Student: What catches my eye on this target, the inorganic diphosphatase from Nannocystis, is an arginine on a strand beside two helices. A two-helix minibinder is modelled against that surface.

Target sequence: MARDRFARIPAFVADDVHVVIESPAGSRSKYKWDPALDAFTLHKVLPAGMAFPLEFGFVPGTKGADGDPLDALVLTDEPTFAGCLVRARLLGVMTAEQTAQGEEPVRNDRFLAVSAASRTYERLQGVQDISPRARTELEQFFVHYNELFGRRFRVLGMLGPEAARSLLEAGQK

Starting binder: GEEEEEEKELKTKLIYQLVQAQEPLNDIKNELEKEEEKLDKLEKKAGGKEARKIRKMKRVLKEMKKPIEKELDKLASV

Tutor: Every structure and binding effect here is predicted by computation, not measured. The arginine is the target's Arg154, and the binder's first helix lies along its strand. All the target residues we discuss are numbered 95 or above; lower numbers belong to the binder.

Student: What does E5S/Y16E/E23A/M64K do? Glu23 packs against the target's Arg154 and Leu156 and forms a salt bridge with the arginine. Tyr16 grazes Arg107 and Leu167, while Glu5 and Met64 have no lasting contact.

Tutor: This mutant ranks lower than the starting design, and its position on the target becomes uncertain. With four simultaneous replacements, none can be singled out.

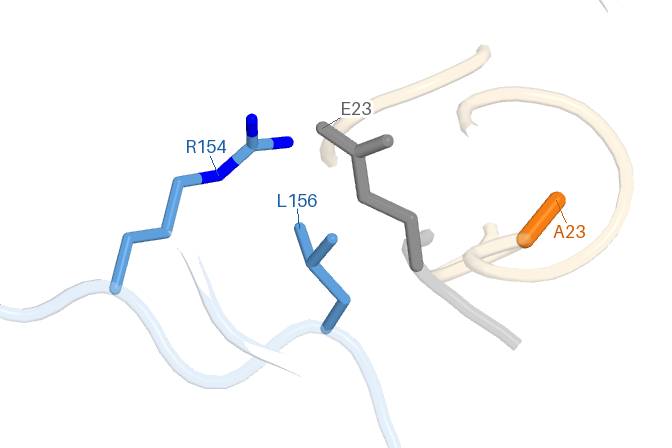
E23A beside Arg154 and Leu156, with the old side chain gray, the new one orange and target residues blue. Dashes in these pictures mark polar contacts in a single prediction; the text goes by what most predictions agree on, which may be fewer bonds.

Student: And N26Q/S77D? Asn26 hydrogen-bonds to the target's Val155 backbone and rests on Leu156; Ser77 brushes Gln128 and Gly160.

Tutor: Computed binding goes down, with no reliable placement. Glutamine may be too long for that backbone bond, though the aspartate could equally be responsible.

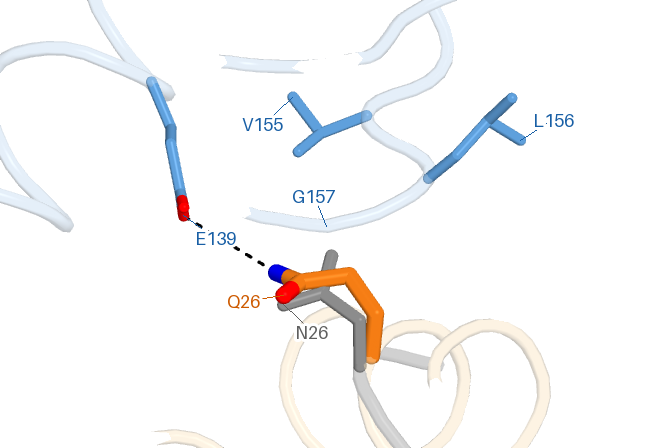
N26Q with the target's Glu139, Val155, Leu156 and Gly157.

Student: How about L18F/A76Y/S77A/V78D? Leu18 sits against the target's Leu159, and Ser77 has those light contacts. Ala76 and Val78 make backbone hydrogen bonds with Gly160 and Ala163, respectively.

Tutor: The set is predicted to destabilize the complex, and no convincing pose emerges. Added bulk and charge at the binder's tail might disturb its fit.

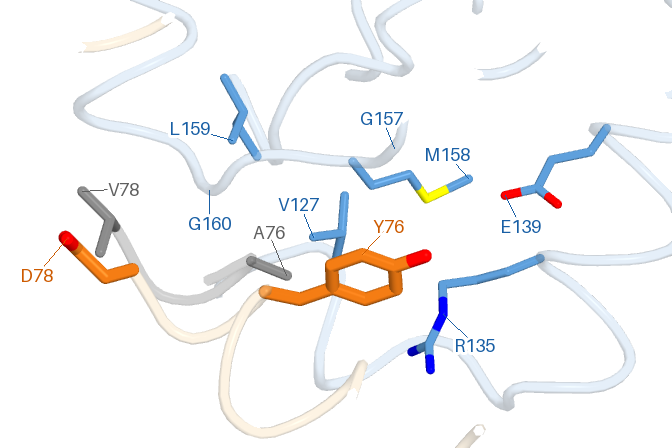
A76Y and V78D near the target's Arg135, Met158, Leu159 and Gly160.

Student: What about K11L alone? Lys11 just reaches the target's Ser166.

Tutor: It ranks lower, and the binder's placement is doubtful. So faint an original contact doesn't explain that.

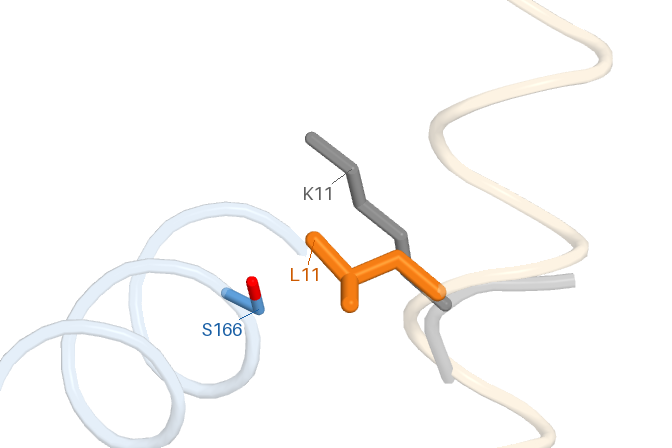
K11L beside the target's Ser166.

Student: And Y16E by itself, replacing the tyrosine that grazes the target's Arg107 and Leu167?

Tutor: Computed binding goes up, making this the best design so far. Glu16 forms a salt bridge with Arg107, so an opposite charge probably serves that arginine better than a loosely placed ring. The earlier mutant containing Y16E concealed this benefit.

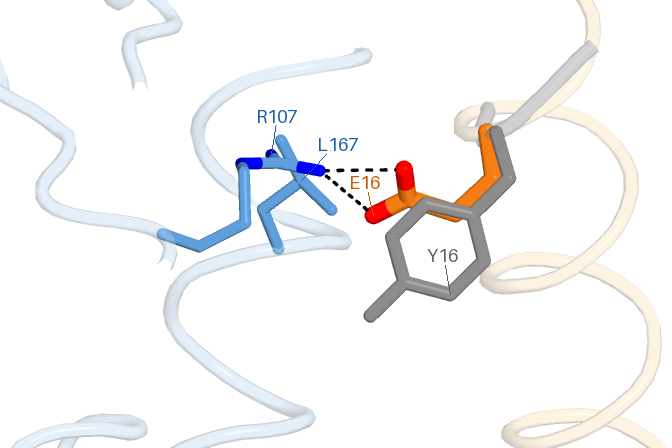
Y16E with the target's Arg107 and Leu167.

Student: From there, what does E16K/L18R do? Glu16 has its salt bridge, and Leu18 leans on the target's Leu159.

Tutor: The mutant ranks far lower and has no dependable pose. Lysine could repel Arg107, and arginine brings charge to a hydrophobic contact; either might matter.

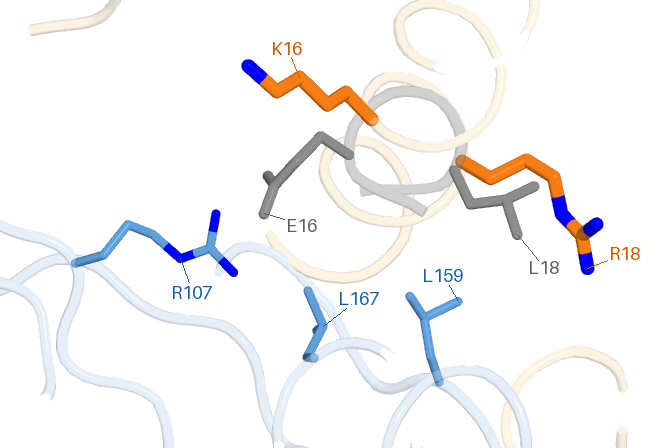
E16K and L18R, overlaid on the earlier pose, with the target's Arg107, Leu159 and Leu167.

Student: And L18F alone, at that same Leu159 contact?

Tutor: Computed binding is essentially unchanged, so leucine stays. Phe18 also packs against Leu159, and its extra bulk apparently adds nothing.

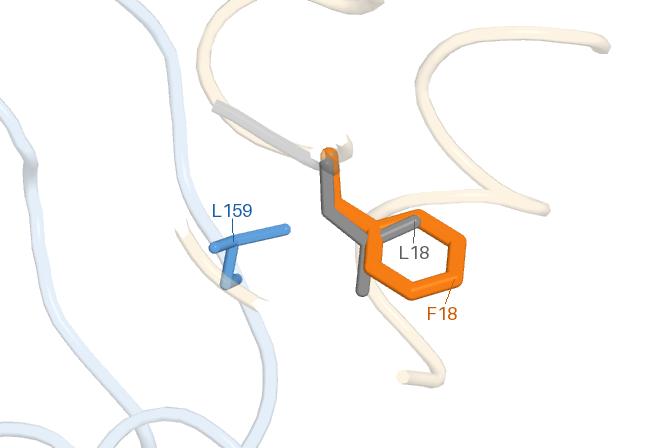
L18F beside the target's Leu159.

Student: How does Q22W/E33S fare? Gln22 lies across the target's Gly157, Met158 and Leu159, hydrogen-bonding to the Met158 backbone. Glu33 now only skims Thr136.

Tutor: It is predicted to destabilize the complex greatly, leaving the pose unresolved. Tryptophan may be too large so near the strand and unable to reproduce glutamine's bond, but its effect isn't separated from the serine's.

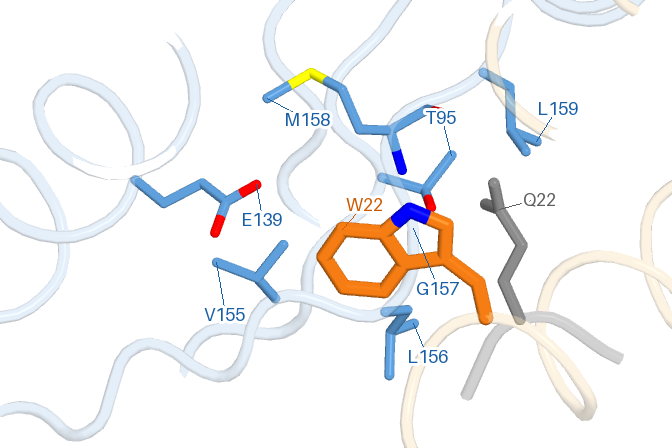
Q22W among the target's Thr95, Leu156, Gly157, Met158 and Leu159.

Student: What of K8N/E23F/E33L/L75V? Glu23 pairs with the target's Arg154 and touches Leu156. The others make glancing contacts: Lys8 with Glu169, Glu33 with Thr136, and Leu75 with Met158 and Leu159.

Tutor: Computed binding goes down sharply, and the binder cannot be placed with confidence. A ring at 23 might crowd the strand, though three other replacements cloud that reading.

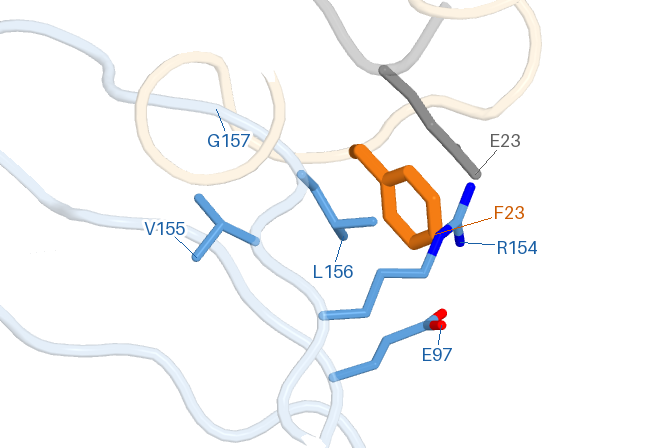
E23F, overlaid on the earlier pose, with the target's Arg154, Val155 and Leu156.

Student: What does I15L do? Ile15 nestles against the target's Ala163 and Leu167.

Tutor: This one ranks lower. Leu15 keeps both partners and adds Ser166, so lost contacts aren't the explanation. Perhaps isoleucine's branching fits this helix surface better.

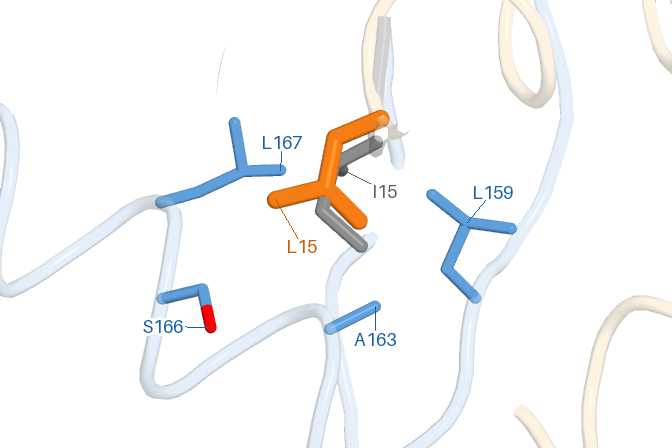
I15L with the target's Leu159, Ala163, Ser166 and Leu167.

Student: And E23Y, replacing the glutamate that salt-bridges to the target's Arg154 and packs against Leu156?

Tutor: Computed binding goes down. Tyr23 touches both and hydrogen-bonds to Arg154, and Lys11 settles against Ser166. However, besides losing the salt bridge at 23, the binder loses Asp27's bridge to Arg154 and Asn26's packing on Leu156. The ring seems to dislodge its neighbours.

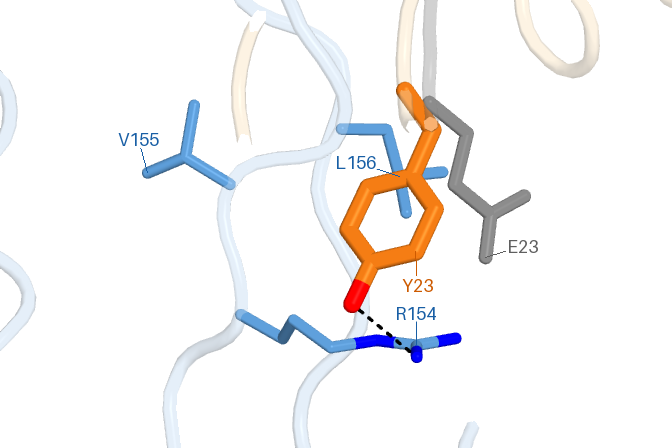
E23Y with the target's Arg154, Val155 and Leu156.

Student: What about E33V, where the glutamate skims the target's Thr136?

Tutor: It is predicted to stabilize the complex and becomes the best design so far. Val33 packs against Thr136 and Gln140, and the binder's Glu69 gains contact with Pro132. A nonpolar group probably covers this helix face better, and it removes a negative charge near the target's Glu137 and Glu139.

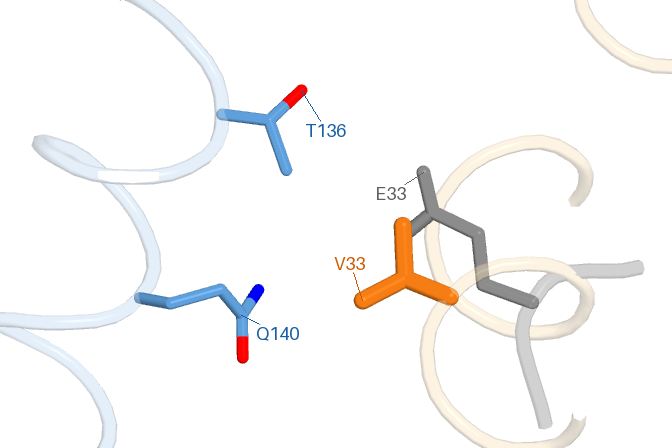
E33V with the target's Thr136 and Gln140.

Student: Building on that, how does E6K/T12L/E16D/V33F do? Glu6 has no stable partner, Thr12 grazes the target's Ala170, Glu16 pairs with Arg107, and Val33 covers Thr136 and Gln140.

Tutor: The mutant ranks higher, and all four replacements carry forward. Leu12 packs on Ala170, Phe33 keeps valine's partners, and Lys6 stays clear of the target. Asn26 gains a hydrogen bond to Glu139, while Lys29 packs against and hydrogen-bonds to Thr136. These gains may outweigh two losses: the shorter Asp16 hardly reaches Arg107, and Gln22 slips off Leu159. No single replacement can take the credit.

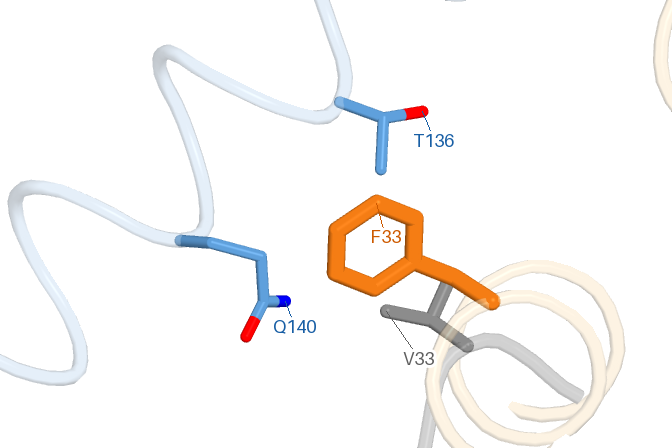
V33F with the target's Thr136 and Gln140.

Student: And L18A/E23A? Leu18 rests on the target's Leu159. Glu23 packs against Arg154 and Leu156, with a salt bridge to the former and a backbone hydrogen bond to the latter.

Tutor: Computed binding goes up, so this is now the best design so far. Ala23 loses Arg154 but keeps both Leu156 contacts, and Ala18 scarcely meets Leu159. Elsewhere, Leu12 reaches Ser166, Ser77 hydrogen-bonds to Gln128, and Val78 packs on Leu159. Smaller side chains may let the binder settle differently. E23A also appeared in a mutant that ranked lower, so its context seems to matter.

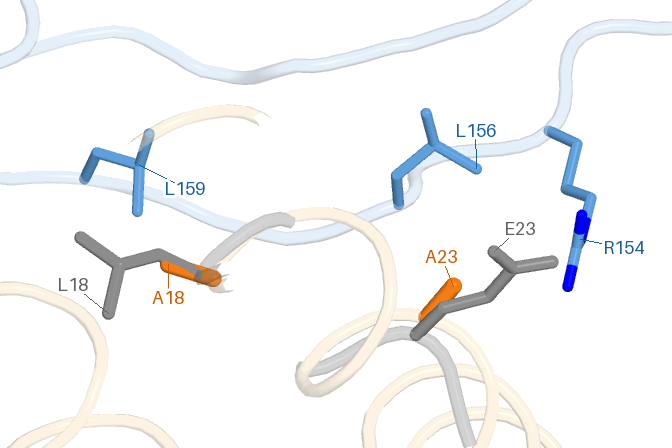
E23A and L18A with the target's Arg154, Leu156 and Leu159.

Student: What does K11L/L12F/Q22S/K34F do? Leu12 lies on the target's Ser166 and Ala170, and Gln22 packs on Gly157 while bonding to the Met158 backbone. Lys11 brushes Ser166, and Lys34 brushes Gln140.

Tutor: It ranks far lower. Leu11 packs on Ser166, Phe12 adds Leu167, and Phe34 finds no steady partner. Ser22 bonds to the Leu156 backbone instead of Met158's. On the binder's second helix, Asp73 and Ser77 lose Gln128, and Ala76 loses its packing on Leu159. The added hydrophobic contacts may come at the expense of the overall fit, though no replacement is isolated.

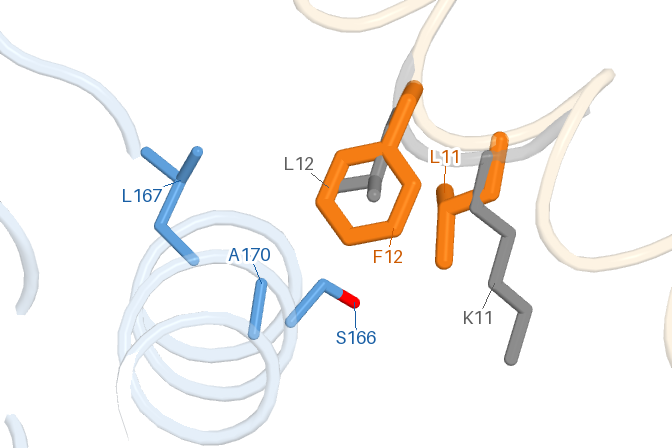
L12F and K11L with the target's Ser166, Leu167 and Ala170.

Student: Which design is best overall?

Tutor: The one carrying E6K/T12L/Y16D/L18A/E23A/E33F relative to the start. It ranks far higher than the starting design, with a confidently predicted interface.

Final binder: GEEEEKEKELKLKLIDQAVQAQAPLNDIKNELFKEEEKLDKLEKKAGGKEARKIRKMKRVLKEMKKPIEKELDKLASV

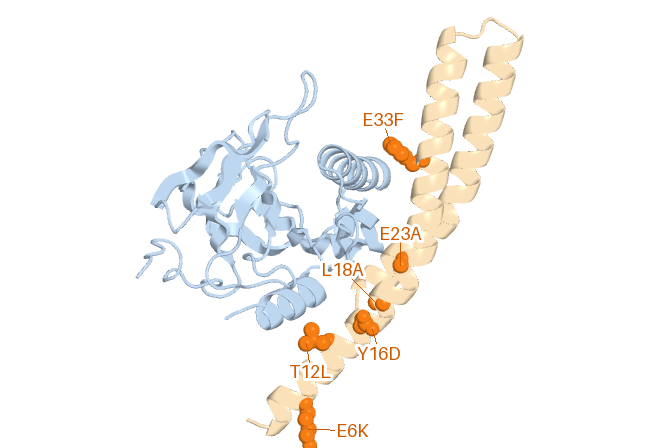
The final complex, target pale blue and binder pale orange, with side chains that differ from the start as orange spheres.

Student: So what does this target want from a binder?

Tutor: The predictions favor nonpolar cover for its helices: the binder's Leu12 on Ser166 and Ala170, Ile15 on Ala163 and Leu167, and Phe33 on Thr136, Glu137 and Gln140. Along the strand, they favor compact Val19 and Ala23 against Leu156, with Gln22 and Asn26 hydrogen-bonding to the target's backbone.

Polar partners complete the modelled interface: Asp27 with Arg154, Lys29 with Glu139, Asn30 with Glu139 and Gln140, Asp73 with Arg135, and Ser77 with Gln128. Ala76 and Val78 rest on Leu159. An acid at 16 suits Arg107, though the salt bridge appears dispensable.

The predictions argue against leucine at 11 or 15 and an aromatic ring at 23. Less certainly, since these came only in combinations, they discourage positive charge at 16 and 18, replacing Gln22 or Asn26, and adding bulk or charge to the binder's tail.